Biochemist: The target is a carrier domain-containing protein from Actinomycetes: MAQDATARTDEITEKVTSFIRERFLDGDPQGELDETTPLLEWGVLNSLNTVVLLNYVRTDLGVTVPPRKINARDLKNIRNISEMIRKIAAESAA

The starting nanobody, numbered sequentially along its chain, is: EVQLAESGGGLVEPGGSLRLSCAASGRISGIFRMGWGRQAPGKQRELVATIRRDGGTKYVDSVKGRFTISRDNAKNTVYLQMNSLKPEDTAVYYCNANAHDLGGRSVYSWGQGTQVTVSS

Modelled complex:
């Protein structure tokens, strides 16, 4: 089946989305969160919440994001966060 | 916690206008979203309009072109300008806000509501 790689990508995105929705948006009752939502510009993600998010990624997804790799471009939205996580996870698996 | 105080509701004829306002206060680090919902008799509450700190707005289709949401970030106040009012706009209008507390958690609150009645 050709869709298994997509399923793994969706899993990381799903878990990051759920964490942001529940922790930073109180369930997102207004339905405004999607993978392109500009988290930094909106003010949902800030320096404190970024630490909380990256600790979740370490403890629950098993991916440690080195401080030198943290930047505003990768934190812009869920899509970019998920891509950052996938890239680091692939480097660790090598 | 966030306290929300709505004002500006009332009785108005069809075609009329009203301006709602809502001030937010409390122990918060910043408000990243504010908005308005409404609940008509016998119906579920629906979101009407939201405005984000970055200025992004969203409206339900039934009010587009007639209602305008705006905010004054210095006063933590959101406004809803309602023009061309129709009887079906009759509802209790509720303010809402999302802010982060000092621990980074989202606080999401609704106000107590203000009645808007549109009838001849």
């Amino acid at each position: 089946m050709a869709q298994d790689a997509t399923a793994r990508t969706d899993e990381i995105t799903e878990k990051v989305t759920s964490f942001i929705r529940e922790r930073f948006l109180d369930g997102d009752p207004q339905g405004e969160l999607d993978e392109t939502t500009p988290l930094l510009e909106w003010g949902v993600l800030n320096s404190l919440n970024t630490v909380v998010l990256l600790n979740y990624v370490r403890t629950d997804l098993g991916v440690t994001v080195p401080p030198r790799k943290i930047n505003a471009r990768d934190l812009k939205n869920i899509r970019n966060i998920s891509e950052m996580i996938r890239k680091i996870a692939a480097e660790s698996a090598a | 916690e966030v306290q929300l105080a709505e004002s500006g509701g009332g009785l108005v004829e069809p075609g009329g206008s009203l301006r709602l306002s809502c001030a937010a206060s409390g122990r918060i680090s910043g408000i990243f979203r504010m908005g308005w919902g409404r609940q008509a008799p016998g119906k579920q509450r629906e979101l009407v309009a939201t405005i984000r700190r970055d200025g992004g707005t969203k409206y339900v289709d039934s009010v587009k072109g007639r209602f305008t949401i705006s905010r004054d970030n210095a006063k933590n106040t959101v406004y809803l300008q309602m023009n061309s009012l129709k009887p079906e706009d009759t509802a209790v209008y509720y303010c809402n806000a999302n802010a982060h507390d000092l621990g980074g958690r989202s606080v999401y609150s609704w106000g107590q509501g203000t009645q808007v009645t549109v009838s001849s």

Structural biologist: Every structure and outcome here is a computed prediction, with no assay behind it.

Biochemist: The first round is Arg33→Thr in the binder's CDR1. The arginine hydrogen-bonds to target Gln30 and forms a salt bridge with target Glu32. Verdict?

Structural biologist: Predicted to be detrimental, with no reliable pose. Threonine is short and uncharged, so it probably cannot replace those links.

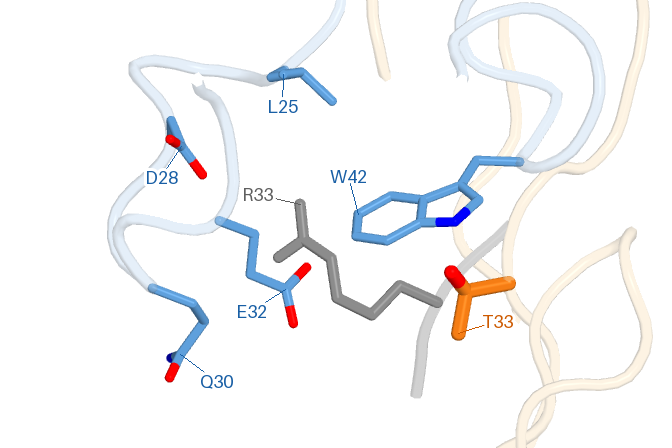
Arg33→Thr near target Gln30 and Glu32, with the old side chain gray, the new one orange and target residues blue. These views use one predicted model apiece and draw its polar contacts as dashes; only those that persist from model to model count as bonds in the text.

Biochemist: Next door, Phe32 rests on target Leu25 and Trp42, with a backbone hydrogen bond to the latter. What would you expect Phe32→Tyr to do to binding?

Structural biologist: It is predicted to strengthen it, so this becomes the template, the design that further edits build on. Tyrosine lies against target Leu25 and Gly43, plausibly keeping the aromatic fit while adding a polar tip.

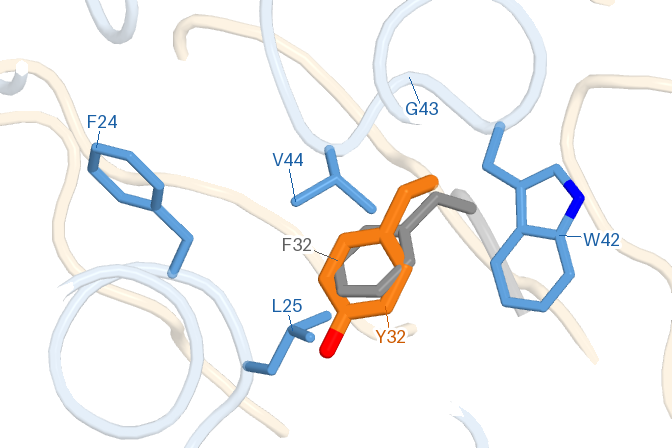
Phe32→Tyr among target Leu25, Trp42 and Gly43.

Biochemist: Arg52 in CDR2 lies against target Trp42. How does Arg52→His fare?

Structural biologist: Far worse in the prediction. Histidine still touches Trp42 and hydrogen-bonds to target Glu32, but arginine's long, flat cation may suit the tryptophan ring better.

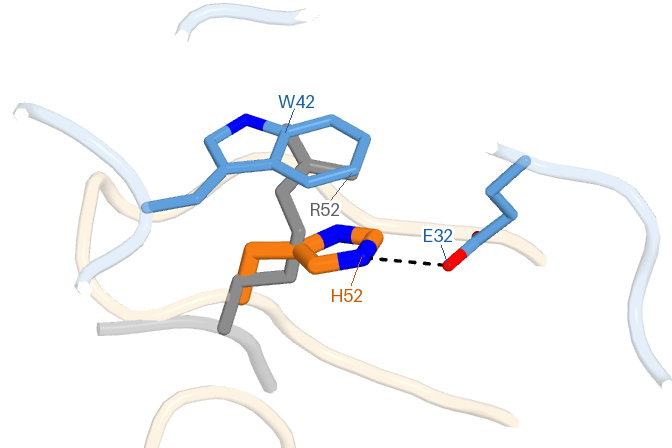
Arg52→His beside target Glu32 and Trp42.

Biochemist: Gly30 in CDR1 grazes target Asn46. Your verdict on Gly30→Ser?

Structural biologist: Strongly detrimental, as modelled, and the pose becomes uncertain. So faint a contact explains little; perhaps the loop needs glycine's backbone freedom.

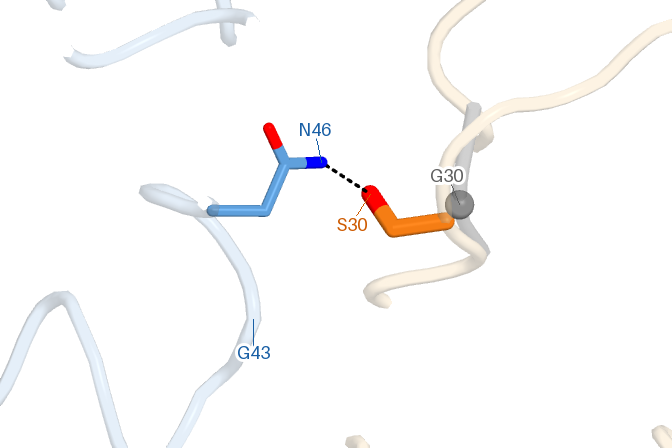
Gly30→Ser near target Gly43 and Asn46.

Biochemist: Now Tyr32→His, with Gly103→Arg and Arg105→Ser in CDR3. Tyr32 touches target Leu25 and Gly43. Gly103 makes a backbone hydrogen bond to target Arg23, which Arg105 touches despite their like charges. Expected effect?

Structural biologist: Much weaker binding is predicted, with no dependable pose. A smaller ring or a new positive charge near Arg23 could be responsible, but the edits cannot be separated.

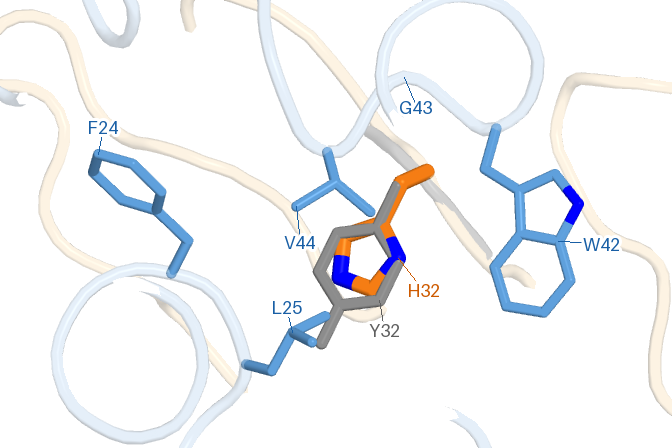
Tyr32→His, overlaid on the template's pose, near target Leu25, Trp42 and Gly43.

Biochemist: How about Arg52→Phe, His100→Gln and Gly104→Phe? Arg52 meets target Trp42. His100, in CDR3, touches target Phe24 and Val44 and hydrogen-bonds to Asn49 and the Phe24 backbone. Gly104 brushes target Arg23, Phe24, Leu48 and Asn49.

Structural biologist: The variant is predicted to fare far worse and has no convincing placement. Lost contacts and crowding at position 104 are both plausible causes.

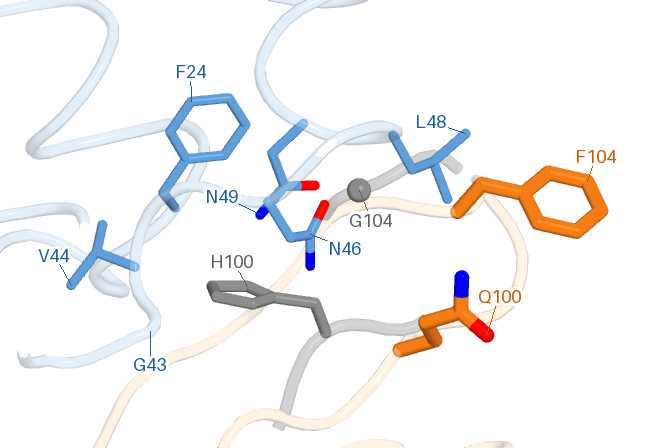
His100→Gln and Gly104→Phe near target Phe24, Val44, Leu48 and Asn49.

Biochemist: Verdict on Gly30→Asn, Asn98→Asp and Arg105→Gln? Gly30 skims target Asn46, Asn98 in CDR3 has no steady partner, and Arg105 adjoins target Arg23.

Structural biologist: Very detrimental by prediction, again without a trustworthy pose. Any benefit from removing the repulsion may be outweighed by the lost glycine or the added acid.

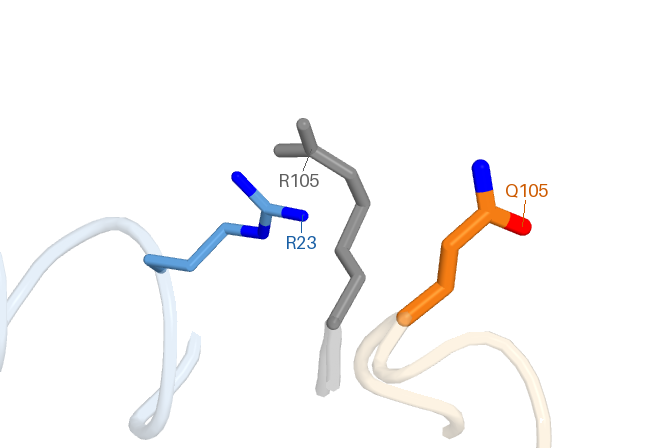
Arg105→Gln, overlaid on the template's pose, beside target Arg23.

Biochemist: What should Asn98→Leu, Arg105→Tyr and Ser106→Ala do? Asn98 is unpartnered and Arg105 faces target Arg23. Ser106 pairs backbones with that arginine, touches target Phe24 and Asp26, and hydrogen-bonds to the Asp26 backbone.

Structural biologist: They are expected to strengthen binding, and all three enter the template. Leu98 reaches target Leu25, Tyr105 lies on target Arg23 and Val52, and Ala106 keeps the backbone pairing. Elsewhere, binder Thr50 gains a hydrogen bond to target Gln30, and Arg52 replaces binder Lys58 in a salt bridge to target Glu32. More nonpolar contact and less repulsion likely help, though no edit earns the credit alone.

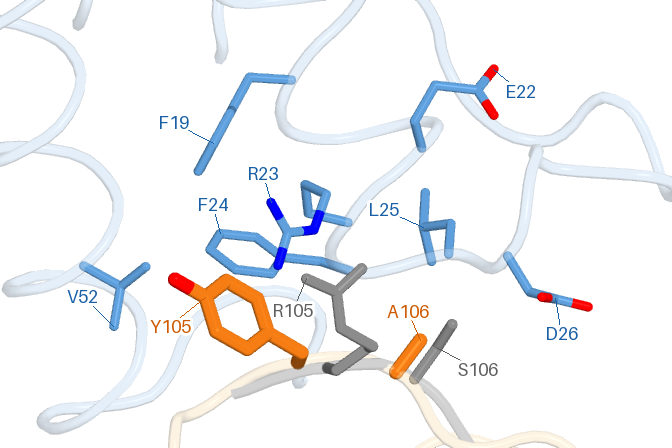
Ser106→Ala and Arg105→Tyr near target Arg23, Phe24, Asp26 and Val52.

Biochemist: Ser29 in CDR1 only brushes target Asn46 and Leu48. How does Ser29→Tyr compare?

Structural biologist: It fares better in the model and joins the template. The ring settles against both residues, presumably covering surface that serine hardly reaches. Binder His100 also gains a hydrogen bond to Asn46, while binder Asp54 loses one to target Trp42.

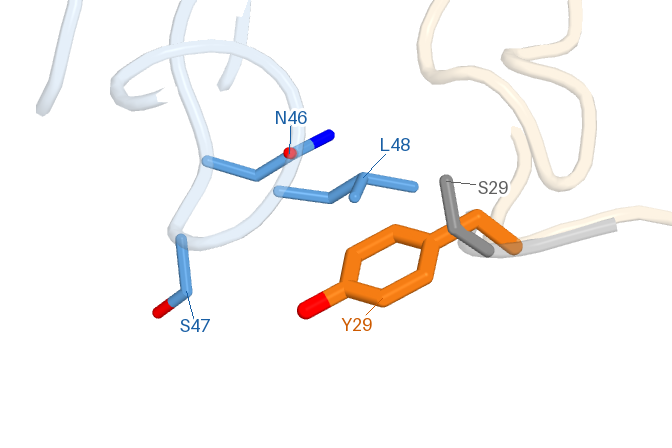
Ser29→Tyr beside target Asn46 and Leu48.

Biochemist: Arg52 now pairs with target Glu32 as well as touching Trp42. Verdict on Arg52→His in this template?

Structural biologist: Predicted to be strongly detrimental, with the pose unresolved. Shorter and mostly neutral, histidine is unlikely to maintain the salt bridge.

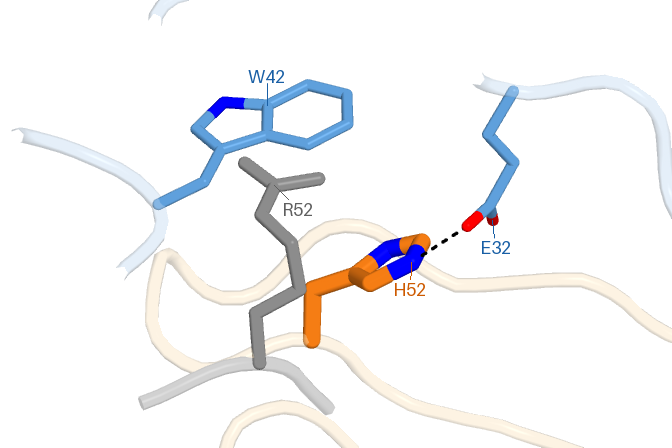
Arg52→His near target Glu32 and Trp42.

Biochemist: Take Gly30→Ser, His100→Asn and, in CDR3, Val107→Ile. Gly30 and Val107 lack steady contacts. His100 touches target Phe24 and Val44 and hydrogen-bonds to Asn46 and the Phe24 backbone. What do you expect?

Structural biologist: Far weaker binding, as modelled. Ser30 and Asn100 both hydrogen-bond to target Asn46, and Ile107 finds no partner. The Phe24 and Val44 contacts at position 100 vanish, making them a suspect.

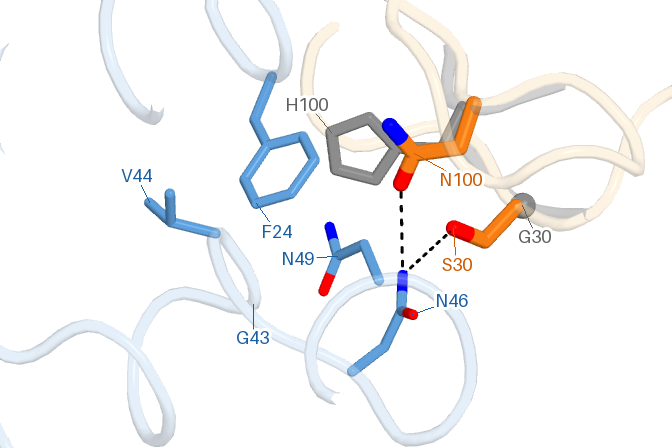
His100→Asn and Gly30→Ser near target Phe24, Val44 and Asn46.

Biochemist: How does His100→Asn fare alone, starting from those same histidine contacts?

Structural biologist: Far worse, computationally, so this edit suffices for a large loss. Only the bond to target Asn46 survives. The ring apparently supplies packing and hydrogen-bond geometry that a small amide cannot.

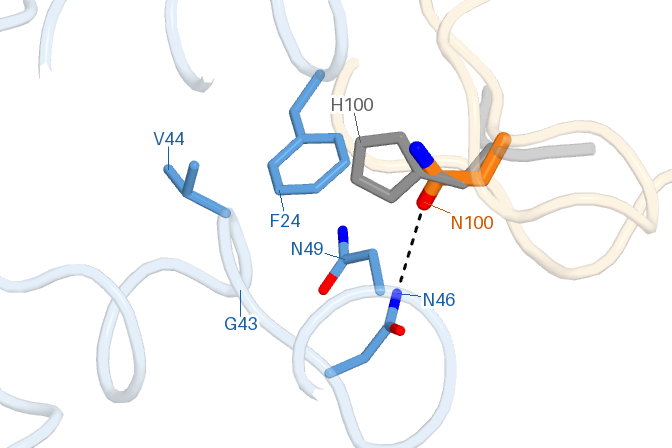
His100→Asn among target Phe24, Val44 and Asn46.

Biochemist: Verdict on Arg52→Lys, at the position touching target Glu32 and Trp42?

Structural biologist: Strongly detrimental in the prediction. Lysine keeps both the salt bridge and the tryptophan contact, so the contacts don't explain it. Arginine's flat guanidinium group may matter beyond its charge.

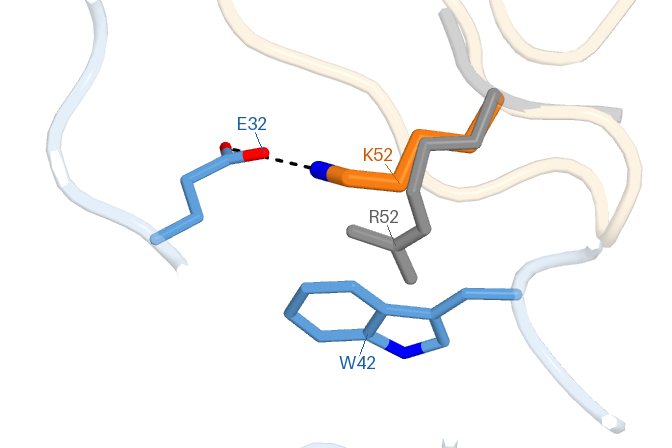
Arg52→Lys beside target Glu32 and Trp42.

Biochemist: What would Gly30→Ser, Arg52→His and His100→Asn do together? Gly30 has no steady partner, Arg52 holds target Glu32 and Trp42, and His100 holds target Phe24, Val44 and Asn46.

Structural biologist: They are predicted to weaken binding. Ser30 grazes target Gly43 and Asn46, His52 hydrogen-bonds to Glu32 and touches Trp42, and Asn100 retains only Asn46. Binder Tyr32 trades contacts with target Glu32 and Trp42 for hydrogen bonds to Asn49 and the Phe24 backbone. That shift might explain why the loss is smaller than with Arg52→His or His100→Asn alone.

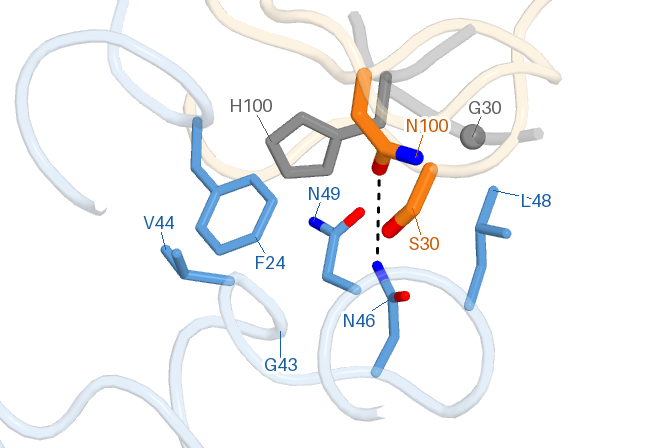
His100→Asn and Gly30→Ser near target Phe24, Gly43, Val44 and Asn46.

Biochemist: Consider Tyr29→Met, Leu98→Met and Tyr105→Glu. Tyr29 covers target Asn46 and Leu48, Leu98 meets target Leu25, and Tyr105 spans target Arg23 and Val52. How does that fare?

Structural biologist: Far worse, as computed. Met29 keeps only Leu48, Met98 touches Leu25 and target Pro29, and Glu105 forms a salt bridge with Arg23 but loses Val52. The new charge pair perhaps cannot repay the loss of two aromatic rings.

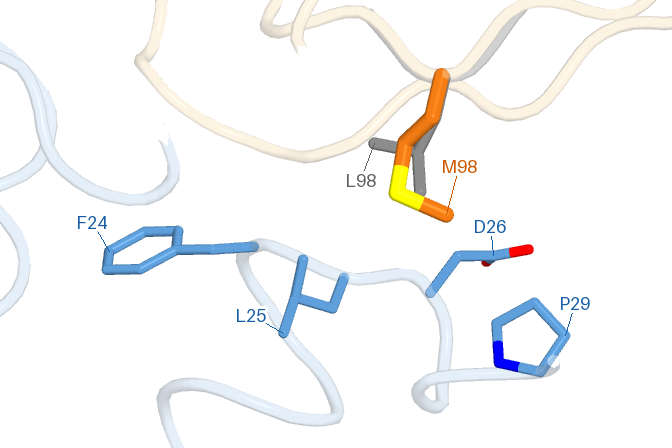
Leu98→Met near target Leu25 and Pro29.

Biochemist: His100 sits among target Phe24, Val44 and Asn46. Verdict on His100→Arg?

Structural biologist: Predicted to be highly detrimental, with no credible pose. A long, charged side chain probably fits this partly nonpolar site poorly.

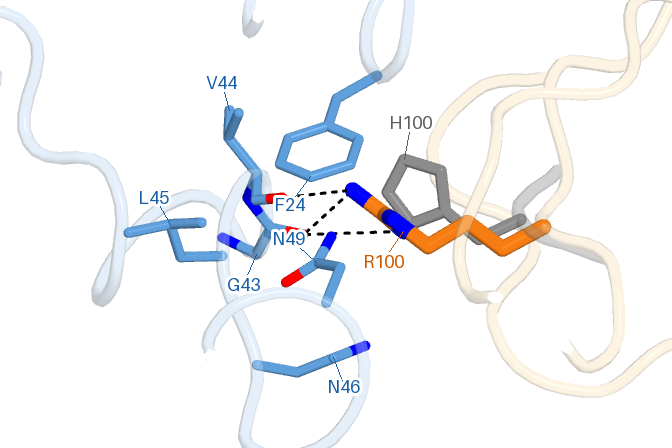
His100→Arg near target Phe24, Val44 and Asn46.

Biochemist: And your expectation for Tyr29→Phe, Tyr32→Arg and Arg52→Ile? Tyr29 touches target Asn46 and Leu48. Tyr32 lies on target Leu25, Trp42, Gly43 and Val44 and hydrogen-bonds to target Glu32. Arg52 engages that glutamate and Trp42.

Structural biologist: The predicted result is much weaker binding, with no settled pose. Putting a charge against nonpolar residues and removing a salt bridge could both hurt, but their shares are unknown.

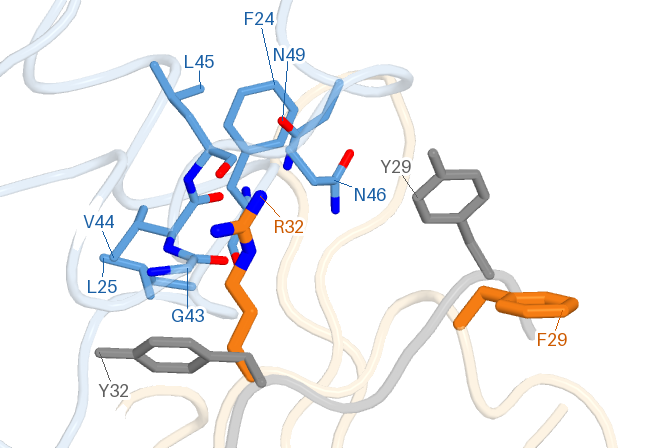
Tyr32→Arg and Tyr29→Phe, overlaid on the template's pose, near target Leu25, Val44 and Asn46.

Biochemist: Which design comes out best overall?

Structural biologist: The template carrying Ser29→Tyr, Phe32→Tyr, Asn98→Leu, Arg105→Tyr and Ser106→Ala. It is predicted to be far better than the start, with a confidently modelled interface: EVQLAESGGGLVEPGGSLRLSCAASGRIYGIYRMGWGRQAPGKQRELVATIRRDGGTKYVDSVKGRFTISRDNAKNTVYLQMNSLKPEDTAVYYCNALAHDLGGYAVYSWGQGTQVTVSS

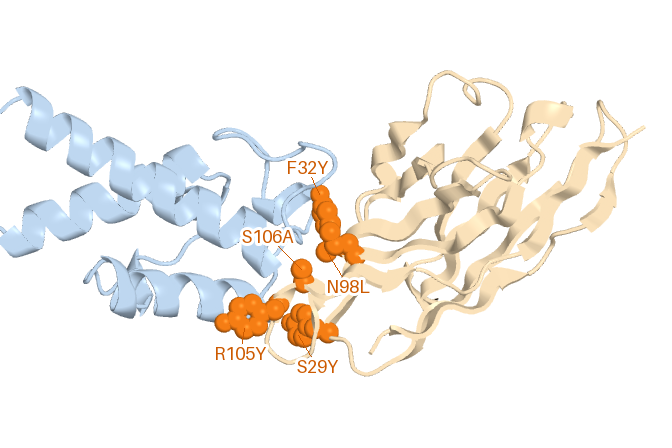
The final complex, with the target pale blue, the binder pale orange and the changed side chains as orange spheres.

Biochemist: So what does this target want from a binder?

Structural biologist: The predictions favor aromatic and nonpolar cover, secured by a few polar links. In CDR1, that means Tyr29 on target Asn46 and Leu48, and Tyr32 on target Leu25 and Trp42 through Val44. Arginines at binder positions 33 and 52 pair with target Glu32, the latter also resting on Trp42.

In CDR3, they favor His100 against target Phe24, Val44 and Asn46. Leu98, Tyr105 and Ala106, supported only as a group, cover target Arg23 through Asp26 and Val52.

They argue against replacing binder Gly30 or His100, shortening Arg33, or exchanging Arg52, even for lysine. A new hydrogen bond or salt bridge also seems a poor trade when it comes with lost ring packing.